Mutating a minibinder against Bowmanella TusB

The starting design is a 64-residue, three-helix minibinder that lays its first two helices against the target, the sulfurtransferase complex subunit TusB from Bowmanella. All structures here, and all gains, losses and ties in binding, are computed rather than measured.

Target sequence: MILHLLRASPFSDQSLCQCLGRVTEQDGIVLMQDAVYALRGQEQAWYNPMTSVSSLYALKEDIEARGISAPEQVHVIGYPELVTLTLKFDNVISW

Starting binder: SSSPFFSDEELEELLDRMVEVVADRLKNSDEDDVRELARLWIEFLRRMGYDVDEAEDRFAAIFQ

Modelled complex:
Amino acid sequence: MILHLLRASPFSDQSLCQCLGRVTEQDGIVLMQDAVYALRGQEQAWYNPMTSVSSLYALKEDIEARGISAPEQVHVIGYPELVTLTLKFDNVISW
Amino acid sequence: SSSPFFSDEELEELLDRMVEVVADRLKNSDEDDVRELARLWIEFLRRMGYDVDEAEDRFAAIFQ
Repeated sequence: MILHLLRASPFSDQSLCQCLGRVTEQDGIVLMQDAVYALRGQEQAWYNPMTSVSSLYALKEDIEARGISAPEQVHVIGYPELVTLTLKFDNVISW
Repeated sequence: SSSPFFSDEELEELLDRMVEVVADRLKNSDEDDVRELARLWIEFLRRMGYDVDEAEDRFAAIFQ
């Protein structure tokens, strides 16, 4: 089980696309910082693959700072929950 | 006036667990990967508004 942390906007960086090519059903994805802009990417080819990940998280601080609304399938979490996730997963990869 | 996400006791228990995880994973994992995990936890604690000096010192003691 790998927890993938993404920080860069998928509109200007390949990290989300690269991550989606490696993610498994047991893995989780956390959208942080500018990566939360992925939630505005409904027309992008990577959007449906991204929202198909059952363990998709977005950091509350970062979506609120940017005025982004998360759809229902996205788990909105704070830093305390993020720490718990990093303890739960076998490995953490930052992209 | 609500304060931190963890009480002082909860934070100390969390730091004890983090140190234990770092020390245990160093037995079975690449040191650079374990150092990155410790760095991420320091970042998260700092984002929550905690003073990270104790956590940094405890992790540094493991990696020396």

The site centres on a largely hydrophobic target helix. The binder's Phe44 sits against Tyr79, Leu82 and Val83 of that helix, while binder Phe5, Phe6 and Met48 gather around target Pro80. Binder Leu14 touches target Val83, and binder Trp41 covers target Thr86 and Leu87. Beside the helix, binder Leu40 reaches Leu5 on a target strand. Binder Arg25 hydrogen-bonds to a target loop, and binder Arg47 forms a salt bridge with target Glu61. Each candidate is made from, and compared with, the best design so far, called the reference.

1. After F44M, the binder is predicted to bind more loosely. Methionine still meets target Tyr79, Leu82 and Val83, so the partners are unchanged. Presumably a flexible chain fills this hollow less well than a broad, rigid ring. Phe44 stays.

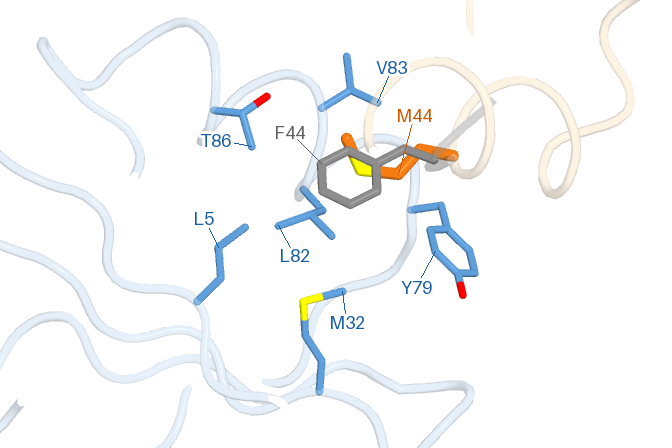
F44M, with the old side chain gray, the new one orange and target residues, including Tyr79, Leu82 and Val83, blue. Dashes in these pictures mark polar contacts in a single prediction; the discussion ignores those that don't recur across predictions.

2. If A38Q and W41Q are applied, predicted binding falls sharply. In the reference, binder Ala38 has no steady target contact, while Trp41 hydrogen-bonds to target Thr86 and rests on Thr86 and Leu87. The candidate cannot be placed reliably on the target, and the pair alone does not tell us which mutation is responsible.

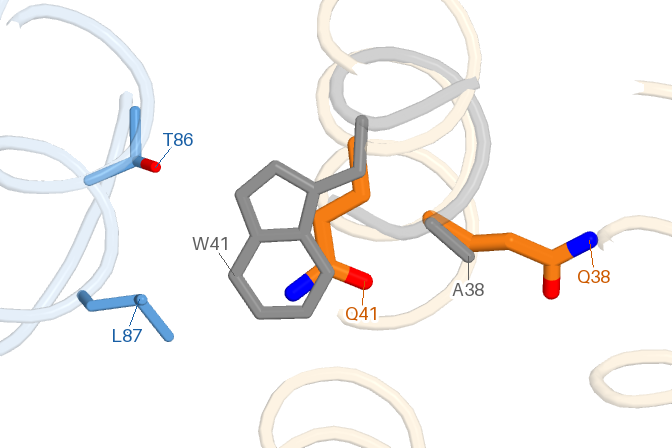
A38Q and W41Q laid onto the reference pose, near target Thr86 and Leu87.

3. In the L14V, M48Y variant, the modelled interaction is greatly weakened. Binder Leu14 ordinarily touches target Val83, and binder Met48 lies over target Tyr79 and Pro80, but no dependable arrangement emerges for the candidate. Valine's shorter reach or tyrosine's rigid bulk could each spoil the fit.

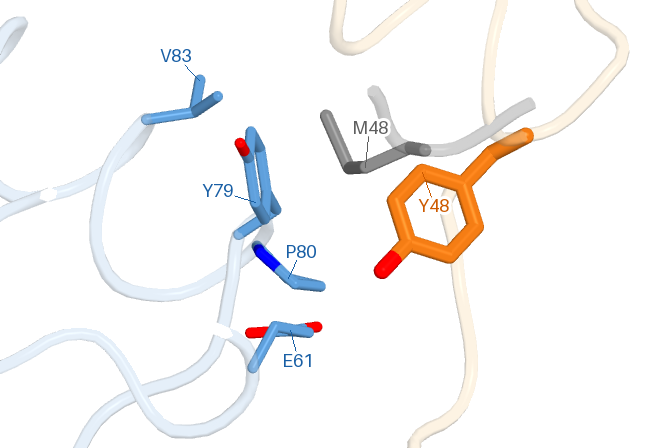
M48Y beside target Glu61, Tyr79, Pro80 and Val83.

4. The binder bearing D8P and A55L is predicted to engage the target more tightly than the reference does. Neither position touches the target steadily, before or after. Elsewhere, binder Glu36 and Arg47 gain hydrogen bonds to target Ser94 and Tyr79 respectively, and binder Phe44 reaches target Met32. The effect looks indirect: proline may settle the start of helix 1, or leucine may improve the packing of helix 3. Both mutations enter the reference.

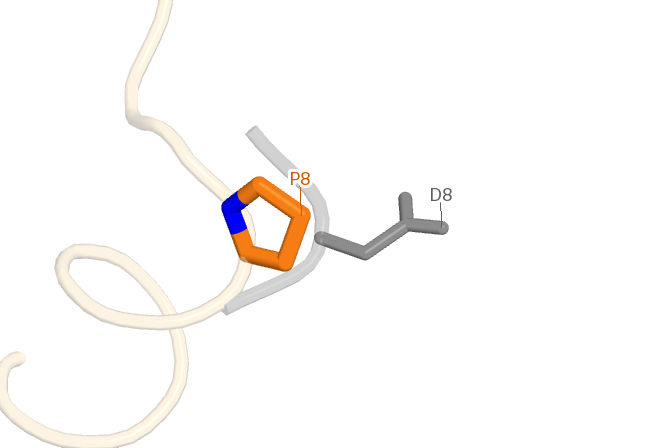
D8P, with no target residue near enough to be drawn.

5. After R25M and M48F, the binder is expected to bind far more loosely, and its position on the target becomes uncertain. Binder Arg25 normally donates hydrogen bonds to the backbone of target Phe89 and Asp90, which a methionine side chain cannot do. That is a plausible cost, though phenylalanine at 48 may also fit poorly against target Tyr79 and Pro80.

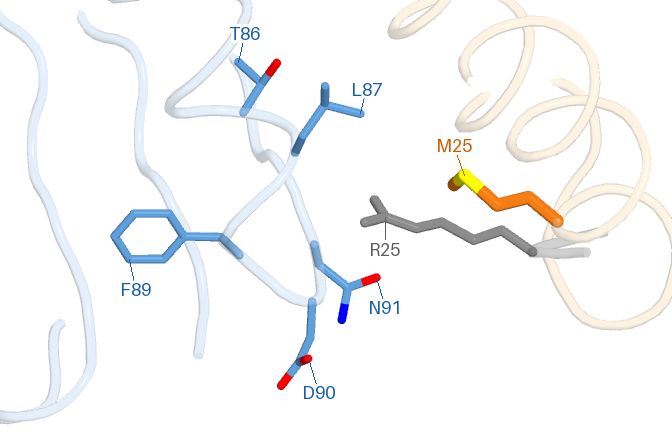
R25M near target Phe89, Asp90 and Asn91.

6. If L40F and R47W are introduced, computed binding drops steeply. Binder Phe40 keeps leucine's contact with target Leu5 and adds target Arg7. Binder Trp47 still leans on target Tyr79 but lacks the hydrogen bond arginine makes to it. Either crowding at 40 or the change at 47 could account for the drop.

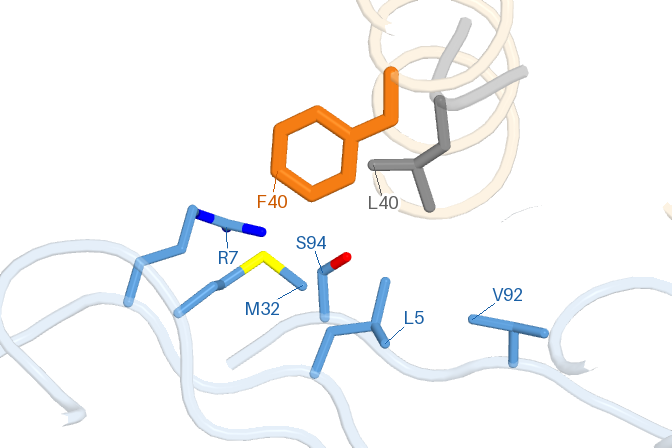
L40F among target Leu5, Arg7, Met32, Val92 and Ser94.

7. In the L14I, M48K variant, the predicted interaction is much weaker, with no well-defined complex to inspect. Lysine would bring a charge to where methionine covers target Tyr79 and Pro80, and isoleucine would present a different shape to target Val83. Since these binder positions again change together, their effects remain entangled.

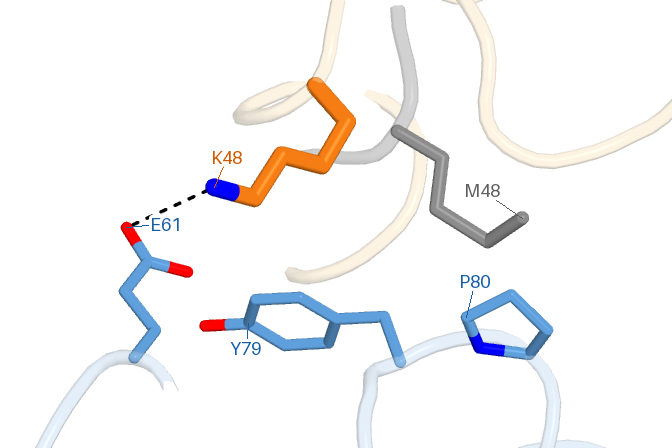
M48K beside target Glu61, Tyr79 and Pro80.

8. The binder bearing L40F alone is modelled as engaging the target far less tightly than the reference. The ring reaches beyond target Leu5 to Met32, Leu82 and Thr86, and binder Leu14 and Met18 pick up target Leu87. However, binder Trp41 loses its packing against target Thr86, and binder Phe44 leaves target Val83. The larger side chain seems to displace its neighbours, and it is costly even without R47W.

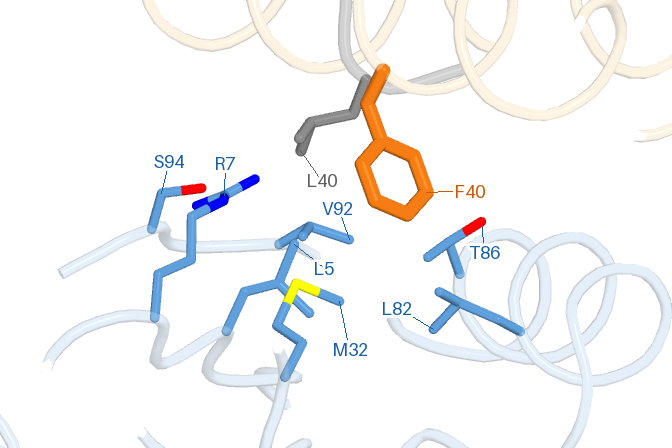
L40F with target residues including Leu5, Met32, Leu82 and Thr86.

9. After L40N and R47S, the binder is predicted to hold on far more loosely, and it finds no reliable placement. Asparagine would put a polar amide against target Leu5, while serine is probably too short to reproduce arginine's packing and hydrogen bond with target Tyr79. Either could matter.

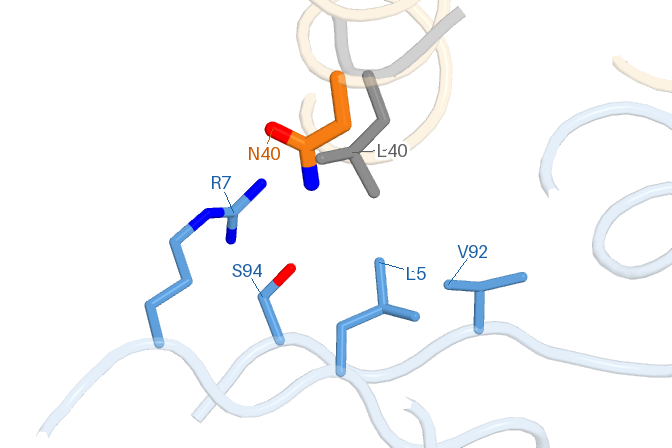
L40N laid onto the reference pose, near target Leu5, Arg7, Val92 and Ser94.

10. If E9A is applied, predicted binding stays about flat. Neither glutamate nor alanine at this position in binder helix 1 makes a lasting target contact, which fits the neutral result. The reference keeps Glu9.

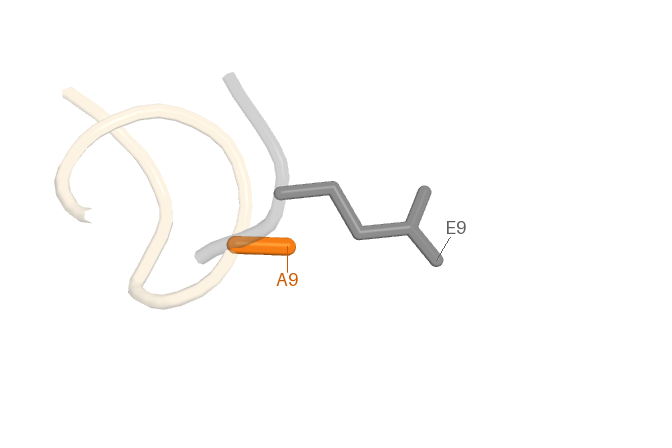
E9A, with no target residue within drawing distance.

11. In the E36Y, L40N variant, the computed interaction is severely weakened, and the binding geometry is unresolved. The mutations replace both the glutamate that hydrogen-bonds to target Ser94 and the leucine that covers target Leu5. Suspicion falls on L40N, shared with candidate 9, but neither candidate isolates it.

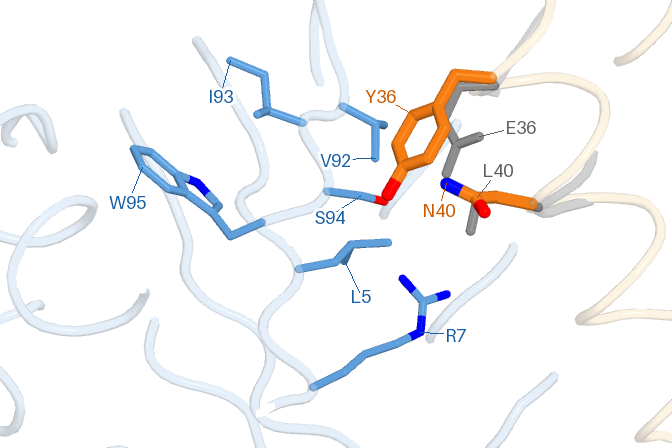
E36Y and L40N overlaid on the reference pose, near target Leu5, Arg7, Val92 and Ser94.

12. The binder bearing L14Y and E43R is expected to engage the target much less tightly than the reference. Binder residue 14 shifts from target Val83 to Leu87, which binder Met18 now also touches. Binder Glu43's salt bridge to target Arg7 is gone, and the new arginine only grazes target Gln33. Binder Leu40 also leaves target Leu5. These losses apparently outweigh any relief from binder Arg39 moving away from the like-charged target Arg7.

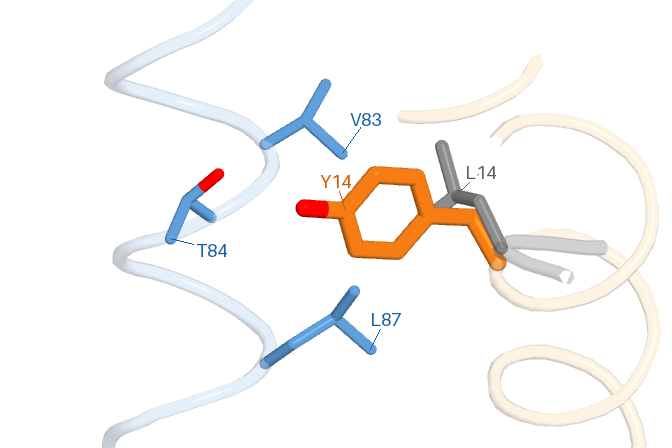
L14Y beside target Val83, Thr84 and Leu87.

13. After R47E and Y50H, the binder is predicted to bind much as before. Binder Glu47 still rests against target Tyr79, but loses the hydrogen bond and sits near the like charge of target Glu61. Binder Phe44 loses target Met32, and position 50 has no steady contact either way. The contacts do not explain the tie, though it suggests that arginine at 47 is dispensable. Neither mutation is kept.

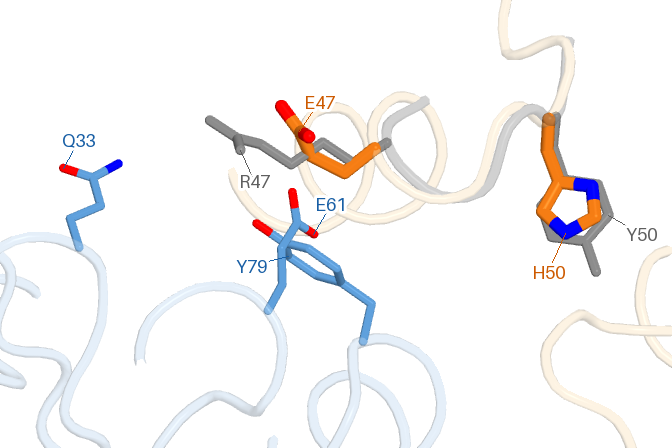
R47E and Y50H with target Gln33, Glu61 and Tyr79.

14. If L14A and R25F are applied, predicted binding goes down heavily, leaving no trustworthy model of the complex. Alanine removes most of the side chain that meets target Val83, and a phenyl ring cannot replace arginine's hydrogen bonds to the backbone of target Phe89 and Asp90. Binder helix 1 may thus lose its hold at both places.

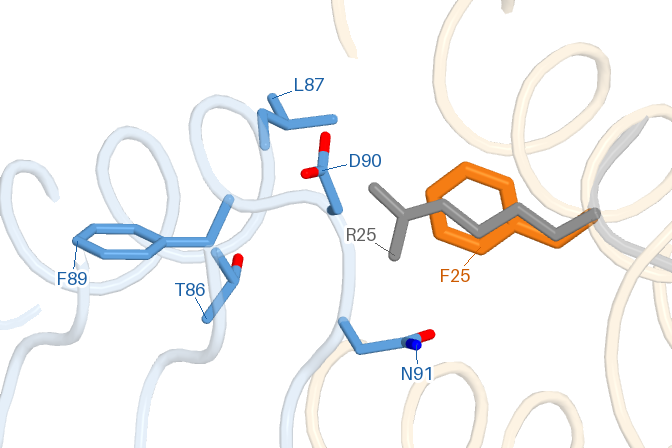
R25F superposed on the reference pose, near target Phe89, Asp90 and Asn91.

15. In the variant with W41Q alone, the modelled interaction is strengthened. Glutamine preserves the hydrogen bond to target Thr86 and the contact with target Leu87. Its smaller size may let helix 1 settle closer: binder Met18 gains target Val83, binder Val21 gains target Leu87, and binder Arg25 adds a hydrogen bond to that leucine's backbone, although binder Leu37 loses target Val92. W41Q joins the reference. In hindsight A38Q is the likelier culprit in candidate 2, though that candidate also lacks D8P and A55L.

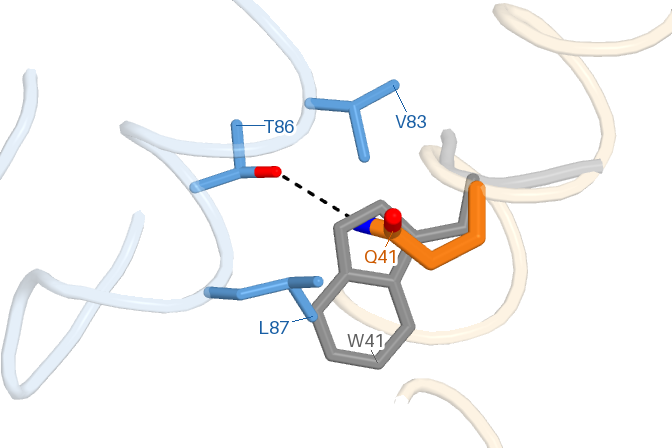
W41Q beside target Val83, Thr86 and Leu87.

16. The binder bearing F6Y and D33E is computed to engage the target more tightly than the reference does. Binder Tyr6 lies against target Pro80 as phenylalanine does, and binder Glu33, like aspartate, only brushes target Asn91. The contacts reveal no cause, and neither mutation can be credited alone. Both are carried forward.

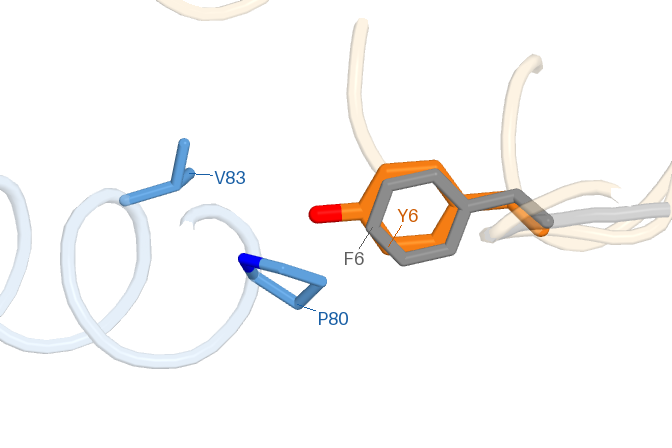
F6Y beside target Pro80 and Val83.

17. After M18D and V21Y, the binder is expected to bind far more loosely, and where it would sit is unclear. In the reference, Met18 covers target Val83 and Leu87, and binder Val21 also meets that leucine. Aspartate would put a charge against this greasy patch, and tyrosine may be too large for valine's space.

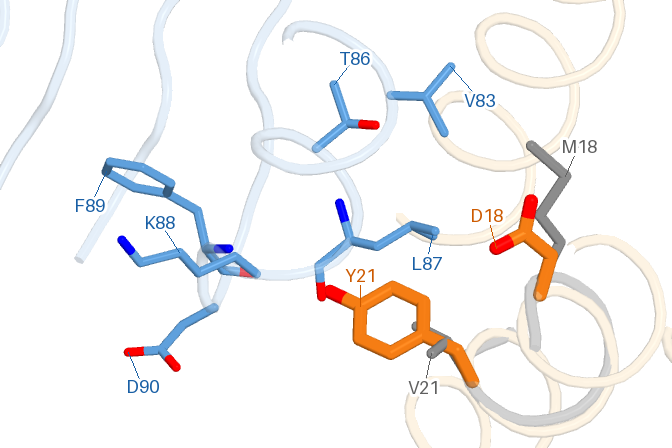
M18D and V21Y laid onto the reference pose, near target Val83, Thr86, Leu87 and Lys88.

18. If E43D and F44L are introduced, predicted binding goes down. The shorter binder Asp43 misses the salt bridge to target Arg7, while binder Leu44 keeps target Tyr79, Leu82 and Val83 but not Met32. Binder Met18 and Gln41 also slip off target Leu87. New contacts from binder Ser29 to target Asn91 and binder Leu40 to target Thr86 evidently do not compensate. Reach may matter at either mutated position.

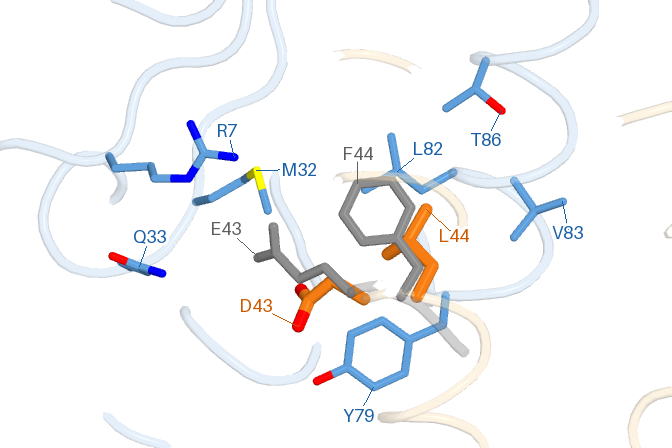
E43D and F44L with target residues including Arg7, Met32, Tyr79 and Leu82.

19. In the L37N variant, the computed interaction is greatly weakened. Leucine rests on target Thr86, whereas asparagine lies against target Val92. Binder Arg25 trades its backbone hydrogen bond at target Leu87 for one at Thr86 and stops leaning on target Asp90. Binder Tyr6 leaves target Pro80, though binder Ser29 gains a hydrogen bond to target Asn91. The leucine probably helps seat the whole binder, and it stays.

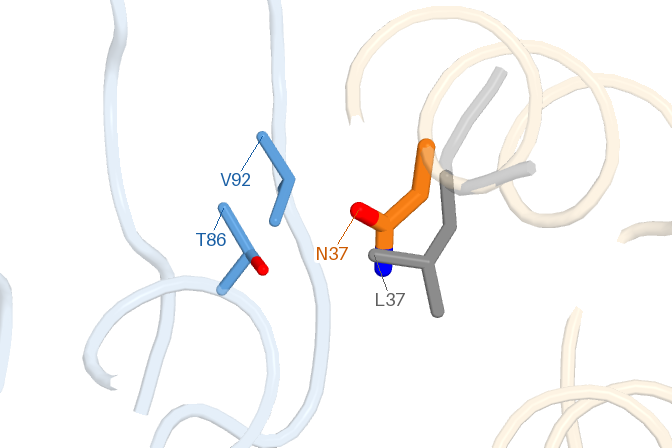
L37N with target Thr86 and Val92.

The best design is candidate 16, which carries F6Y, D8P, D33E, W41Q and A55L. It is predicted to bind far better than the starting design, and its interface is modelled with confidence.

Final binder: SSSPFYSPEELEELLDRMVEVVADRLKNSDEDEVRELARLQIEFLRRMGYDVDELEDRFAAIFQ

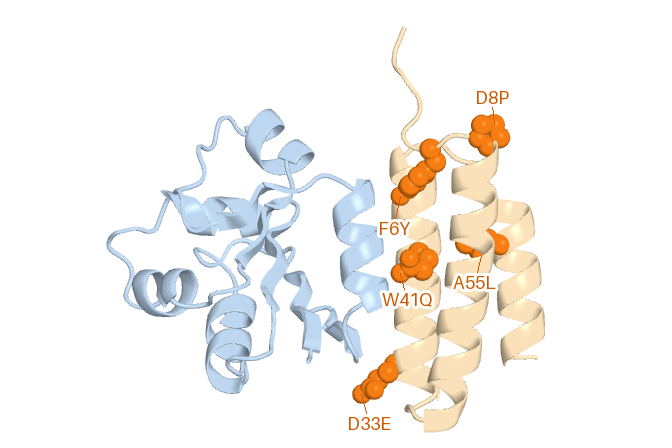
The final complex, with the target pale blue, the binder pale orange and the side chains that differ from the start as orange spheres.

Against this target, the predictions favor a closely fitted hydrophobic face. At its centre, binder position 44 does best with phenylalanine, spanning target Met32, Tyr79, Leu82 and Val83. Binder positions 37 and 40 favor leucine, and either asparagine at 37 or phenylalanine at 40 is very costly on its own. At binder position 41, glutamine is preferred to tryptophan, supplying the hydrogen bond to target Thr86 with less bulk. The binder's aromatic residues 5 and 6, with Leu14, Met18, Val21 and Met48, cover the rest of the target helix. Those last four are best left nonpolar and at their present size and shape, although the evidence comes only from paired mutations.

Around that face, and with the same caveat, the predictions favor binder Arg25 for the backbone of target Leu87, Phe89 and Asp90, binder Glu43 for target Arg7, and binder Glu36 for target Ser94. Binder positions 9, 47 and 50 appear more forgiving, and changes away from the interface can help, as Pro8 and Leu55 do together. The things to avoid are charged or polar replacements for the hydrophobic contacts, loss of the polar anchors at the rim, and extra bulk that gains contacts of its own while unseating its neighbours.